Side-chain swaps in a minibinder against Cphy_2880

The target is the putative regulatory protein Cphy_2880 from Lachnoclostridium phytofermentans.

Target sequence: MNKLINIGFGNVVNAGKIISVIRPEAAPVKRMVQNAKDSGSCVDATCGRKCKAVVVMETGQIVLSALLPETIANRVNQRESIESNEVFQAL

Starting binder sequence: PPMSGAEALAVFTPVRPDLSPGESLEFVERRAKRLSPDIRRDLLEIARAYSEAMEELLAAAAQ

The two are predicted to dock like this:
Amino acid sequence: MNKLINIGFGNVVNAGKIISVIRPEAAPVKRMVQNAKDSGSCVDATCGRKCKAVVVMETGQIVLSALLPETIANRVNQRESIESNEVFQAL
Amino acid sequence: PPMSGAEALAVFTPVRPDLSPGESLEFVERRAKRLSPDIRRDLLEIARAYSEAMEELLAAAAQ
């Protein structure tokens, strides 16, 4: 079973339910985010910081994160290493 | 105009980087079933552009 991973500011998601992580700049991504906002399925987890990643959840939510997509993907692929997670999250 | 291959490679981060381009697209397609039709369409546009771009890179490397 997949673990919860932190996508910023204590916000957690089920790593096993992530379909993809996408940068916010492309037109289809912007449409996707706007549609999620319009339907009430967009979760803003940026806490006011710049959005760097759009996380598409299998459950139907679009989650906005201030973490880089690579950071999130690494956490998904390293779920057994929570205690050593800081080593892979160098600034 | 559709998303360019270069743009798709720059924006899309697969959660299973161990999969081939076709397997990666299938992974997205299978898990996108619960998404609204509009969101699923946009997600699949991105995922297909990524898969196509990766296939082109692999084909070029094989020459």
């Amino acid at each position: 079973m997949n673990k919860l991973i932190n996508i910023g500011f204590g916000n957690v998601v089920n790593a096993g339910k992530i379909i993809s992580v996408i940068r916010p700049e492309a037109a289809p991504v912007k449409r996707m985010v706007q549609n999620a906002k319009d339907s009430g399925s967009c979760v803003d987890a940026t806490c006011g910081r710049k959005c760097k990643a759009v996380v598409v959840m299998e459950t139907g939510q679009i989650v906005l994160s201030a973490l880089l997509p690579e950071t999130i993907a690494n956490r998904v692929n390293q779920r057994e290493s929570i205690e050593s997670n800081e080593v892979f999250q160098a600034l | 105009p559709p998303m360019s291959g270069a743009e798709a490679l720059a924006v899309f981060t697969p959660v299973r980087p161990d999969l081939s381009p076709g397997e990666s697209l299938e992974f997205v397609e299978r898990r996108a079933k619960r998404l609204s039709p509009d969101i699923r369409r946009d997600l699949l546009e991105i995922a297909r552009a990524y898969s196509e771009a990766m296939e082109e890179l692999l084909a070029a490397a094989a020459q």

All structures and outcomes here come from computer predictions of the complex, assessed where the two chains meet, and none is measured.

1. E7G/T13W is predicted to be strongly deleterious. Glycine in the binder's first helix gives up the contact that Glu7 makes with target Ala26. In the following loop, Trp13 keeps the backbone hydrogen bond to target Val21 and also reaches Arg23 and Glu70, but nearby binder residues lose hydrogen bonds to target Arg23 and Asn77. The bulky ring may displace the loop, or glycine may loosen the helix. The starting design remains the parent.

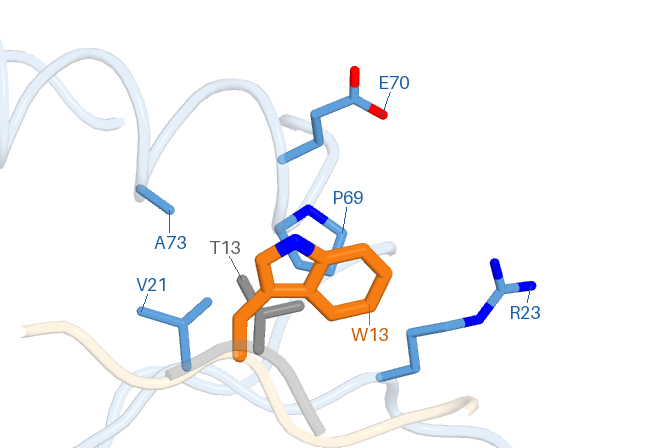
Binder swap T13W, with the old side chain in gray, the new one in orange, and target Val21, Arg23, Pro69, Glu70 and Ala73 in blue. The close-ups each come from a single predicted structure, whose polar contacts are dashed; a bond that most other predictions lack is treated as absent in the text.

2. V11I/S36R is expected to enhance affinity. In the first helix, Ile11 sits against target Ile22 and Arg23 as valine does, keeping the backbone hydrogen bond to Arg23. In the loop before the third helix, the long Arg36 reaches target Ser39, whereas serine has no lasting partner. Either swap could contribute, and both pass into the new parent.

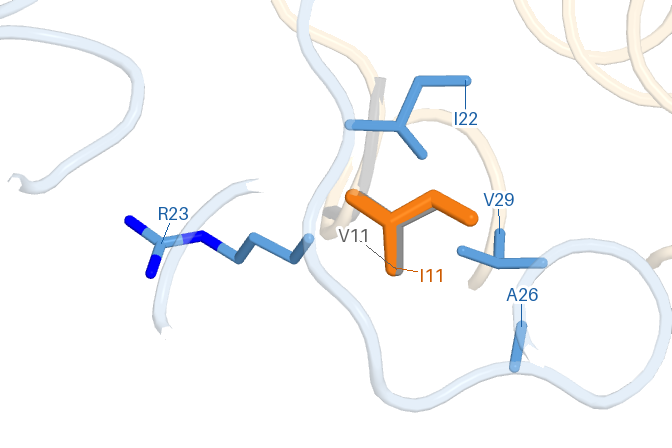
Binder swap V11I beside target Ile22, Arg23, Ala26 and Val29.

3. Reverting one position with I11V is predicted to be neutral. Valine makes the same contacts with target Ile22 and Arg23, so isoleucine's extra carbon seems to matter little while binder Arg36 is present. The parent keeps Ile11.

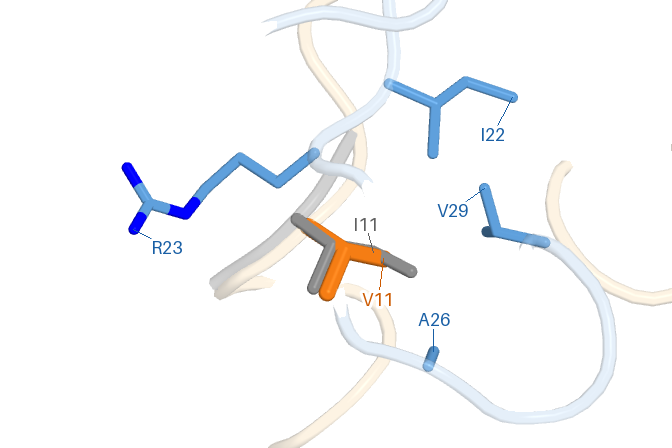
Binder swap I11V with target Ile22, Arg23, Ala26 and Val29.

4. For I11V/D42L, the prediction is again neutral. Val11 keeps its predecessor's contacts and adds target Ala26. In the third helix, Leu42 still meets target Pro28 and Met32 but trades the salt bridge to Arg31 for plain packing. Nonpolar contact may make up for the lost charge pair. Neither swap is kept.

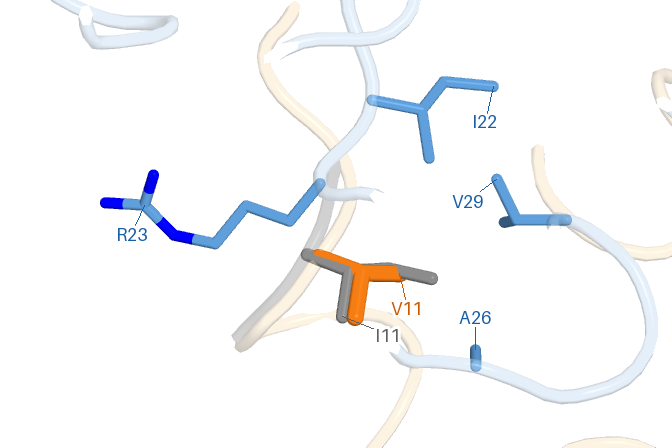
The I11V swap, shown with target Ile22, Arg23, Ala26 and Val29.

5. P17S/L43W is expected to reduce affinity sharply. In the parent, loop residue Pro17 rests against target Asn77, and Leu43 of the third helix meets target Ile19 and Val56. The variant cannot be placed reliably on the target, so its contacts are unknown. Tryptophan may be too large for that hydrophobic patch, though losing proline could also slacken the loop. The parent stands.

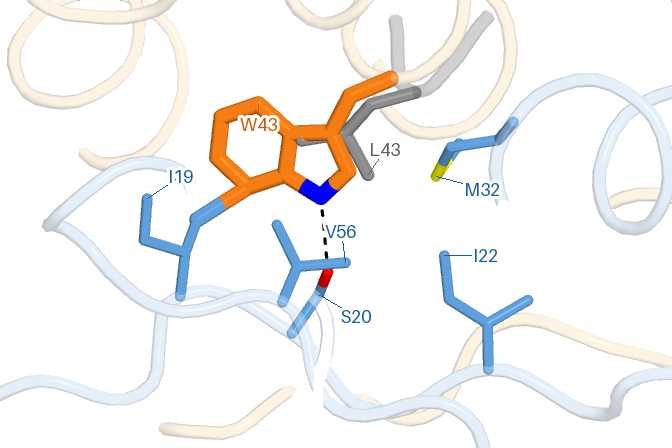
Binder swap L43W with target Ile19, Ser20, Ile22, Met32 and Val56.

6. R36S leaves predicted affinity about where it is. Serine loses touch with target Ser39, and binder Asp38 lets go of target Asn35, while binder Phe27 picks up target Ile19. Each swap from trial 2 can thus be undone singly at little cost, and neither earns sole credit. Arg36 stays in the parent.

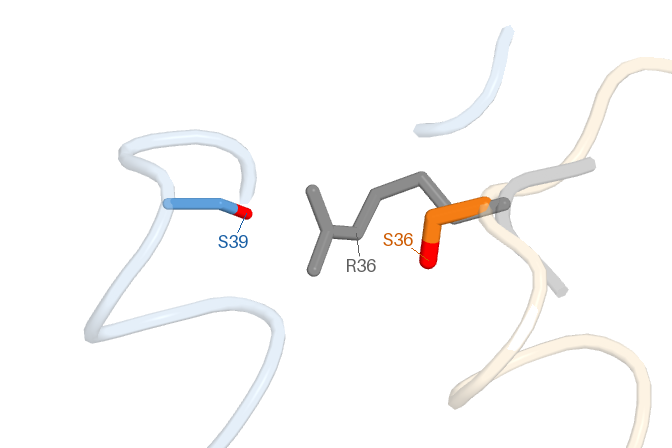
Binder swap R36S next to target Ser39.

7. L43M is predicted to be deleterious. Methionine touches target Ile19 and Val56 just as leucine does, but binder Phe12 loses target Ile22 and binder Ile39 loses target Ile62. A plausible reading is that branched leucine supports the surrounding packing better than a flexible chain of similar size. Leu43 is retained.

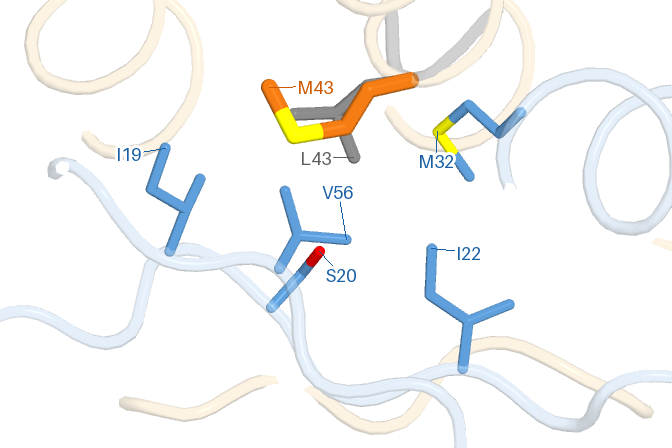
Binder swap L43M among target Ile19, Ser20, Ile22, Met32 and Val56.

8. I11A/K33R comes out neutral in the prediction. Ala11 gives up packing against target Ile22 and Arg23 yet keeps the backbone hydrogen bond to Arg23, which suggests that side-chain size is secondary here. Position 33, in the second helix, has no stable target contact as lysine or arginine. The parent is unchanged.

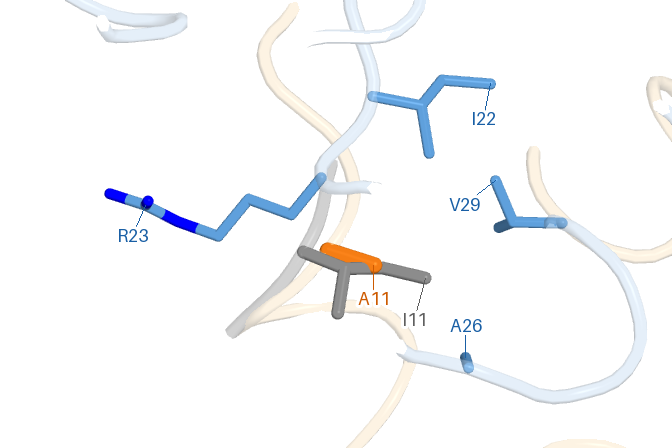
Binder swap I11A with target Ile22, Arg23, Ala26 and Val29.

9. No real change in affinity is expected from P14V. Proline and valine alike only graze target Ala73 from this loop position. Neighbouring binder residues shed contacts with target Pro69, Ser20 and Asn77, apparently at little cost. The parent keeps Pro14.

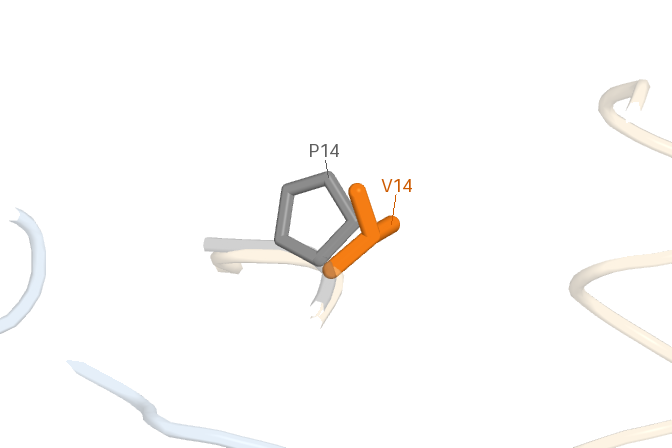
Binder swap P14V, with no target residue near enough to be drawn.

10. A10R is predicted to be slightly beneficial. This first-helix position only brushes target Arg23 before and after, while binder Pro17 loses target Asn77 and binder Asp42 loses target Pro28. The contacts do not explain the small gain. Arg10 joins the parent.

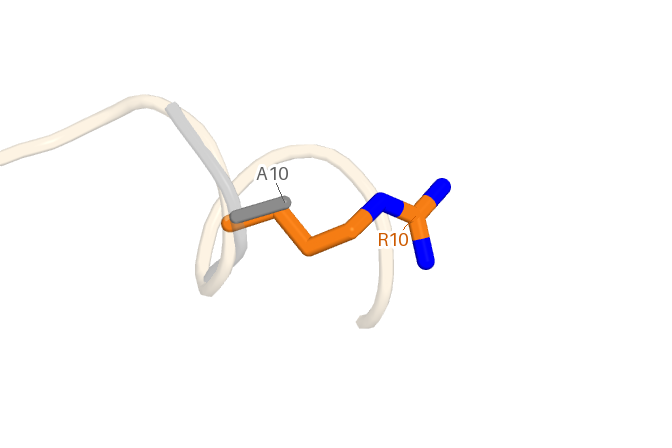
Binder swap A10R, with no target residue within drawing range.

11. The double reversion I11V/R36S is predicted to be neutral. Val11 holds on to target Ile22 and Arg23, and Ser36 drops the contact with target Ser39. Binder Arg10 now forms a salt bridge with target Glu25, which might be why undoing trial 2 costs so little in this background. Ile11 and Arg36 remain.

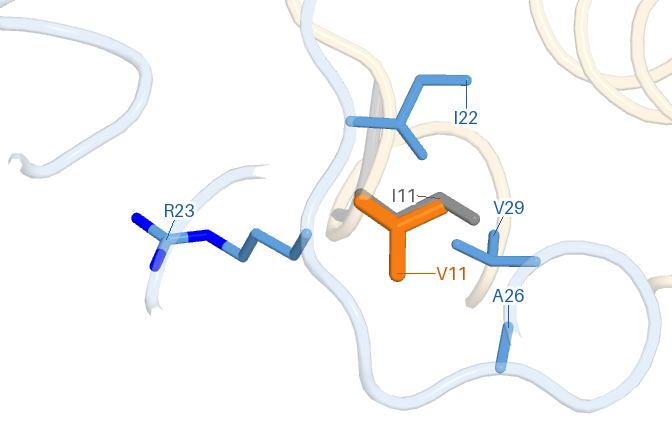
Binder position 11 in the I11V swap, with target Ile22, Arg23, Ala26 and Val29.

12. Reversing a charge with E56R should, by the prediction, leave affinity much the same. Neither side chain engages the target from this spot on the third helix, which probably accounts for the indifference, although some contacts shift elsewhere. The swap is not carried forward.

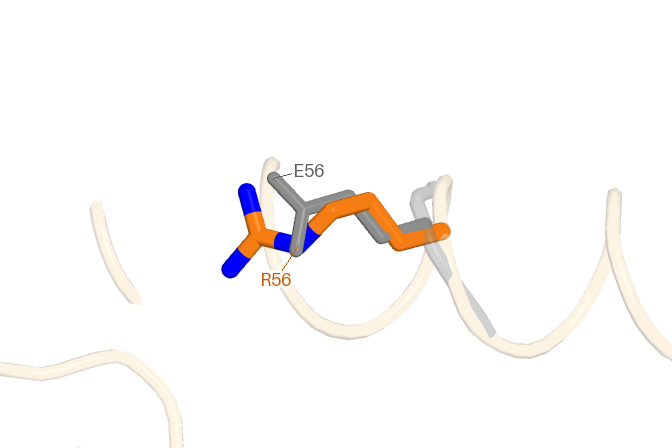
Binder swap E56R, with no target residue close enough to show.

13. D38P/E45M is expected to enhance affinity. Both positions are in the third helix. Where Glu45 only skims target Arg31, Met45 lies against target Pro28, a suitable partner for a nonpolar chain. Pro38 keeps the contact with target Asn35, and binder Arg36 now hydrogen bonds to target Asn35 and Ser39. Proline often suits the start of a helix and may steady this corner, but the two effects are not separated. Both swaps enter the parent.

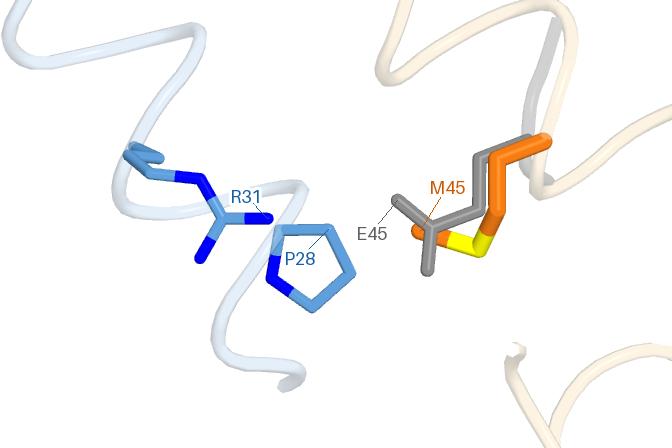
Binder swap E45M with target Pro28 and Arg31.

14. F12Y/P38D is predicted to be neutral. Loop residue Tyr12 covers target Ser20 and Ile22 as phenylalanine does. Asp38 hydrogen bonds to target Asn35, while binder Arg36 loses its hydrogen bonds to the target. This hints that Met45 matters more than Pro38 in trial 13, though the accompanying tyrosine leaves room for doubt. The parent stays as it is.

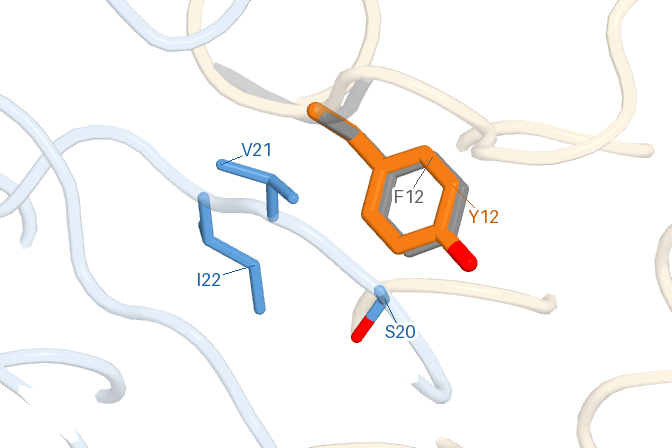
Binder swap F12Y beside target Ser20, Val21 and Ile22.

15. With F12Y/R36S, expected affinity hardly moves. Tyr12 again preserves the ring's contacts. Ser36 forfeits the hydrogen bonds to target Asn35 and Ser39, while binder Leu35 gains contact with target Val56 and Gly60. Those polar bonds appear dispensable or readily offset. Neither swap is adopted.

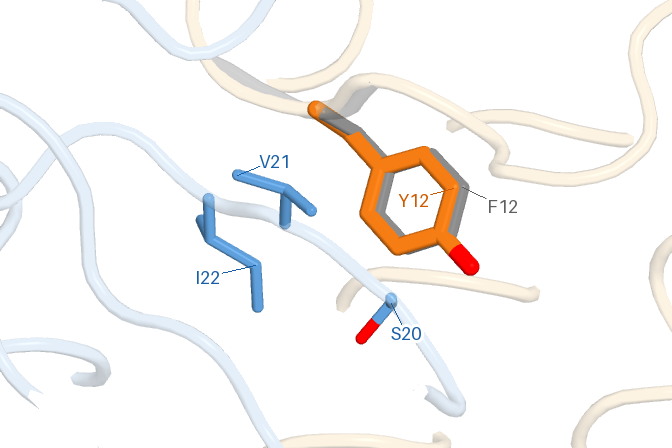
The F12Y swap, shown with target Ser20, Val21 and Ile22.

16. I11V/R36P is predicted to be deleterious. Val11 keeps its usual contacts, whereas Pro36 loses the hydrogen bonds to target Asn35 and Ser39 and scarcely reaches Gly60. Binder Asp42 also comes away from target Pro28 and Met32. Since I11V is neutral earlier and serine loses the same hydrogen bonds harmlessly, the likelier cause is proline's restriction of the loop backbone. The parent is retained.

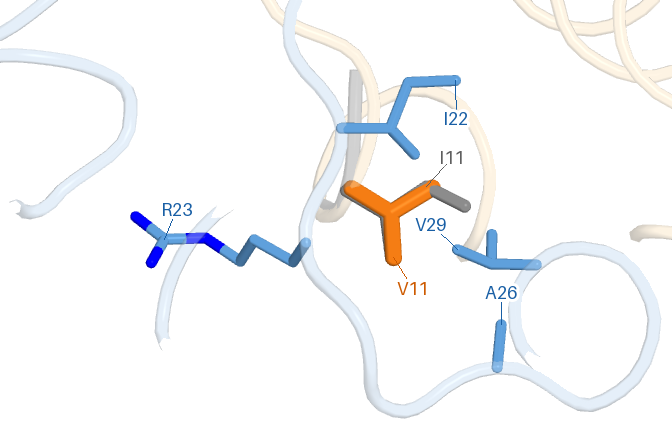
Binder swap I11V near target Ile22, Arg23, Ala26 and Val29.

The best design is the parent from trial 13. It carries A10R/V11I/S36R/D38P/E45M, has a confidently modelled interface, and is predicted to be a large improvement on the start.

Final binder sequence: PPMSGAEALRIFTPVRPDLSPGESLEFVERRAKRLRPPIRRDLLMIARAYSEAMEELLAAAAQ

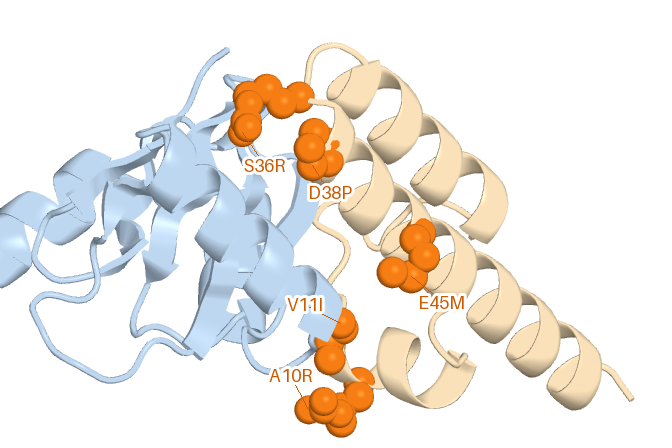
The whole final complex, with the target in pale blue, the binder in pale orange and the side chains that differ from the start as orange spheres.

The predictions favor a binder that combines backbone pairing with closely fitted hydrophobic packing. Binder positions 11 and 13 hydrogen bond to the backbone of target Arg23 and Val21. Position 11 accepts isoleucine, valine or alanine, and position 12 takes phenylalanine or tyrosine over target Ser20 and Ile22. Binder Val28, Arg31, Leu35 and Leu43 gather around target Ile19, with leucine preferred to methionine at 43, and binder Ile39 lies against the target helix bearing Met32 and Ala36.

Around target Pro28, the favored design offers nonpolar side chains, namely Met3, Met45 and Ile46, while position 42 tolerates aspartate or leucine. Near target Asn35 and Ser39 it uses Arg36 and Pro38, although serine and aspartate, respectively, appear acceptable. Arginine at binder position 10 adds a slight predicted benefit, and the swaps tried at 14, 33 and 56 make little difference. Besides Met43, the changes to avoid are tryptophan at 13 or 43, glycine at 7, serine at 17 and proline at 36, bearing in mind that each of these is tested only alongside another swap.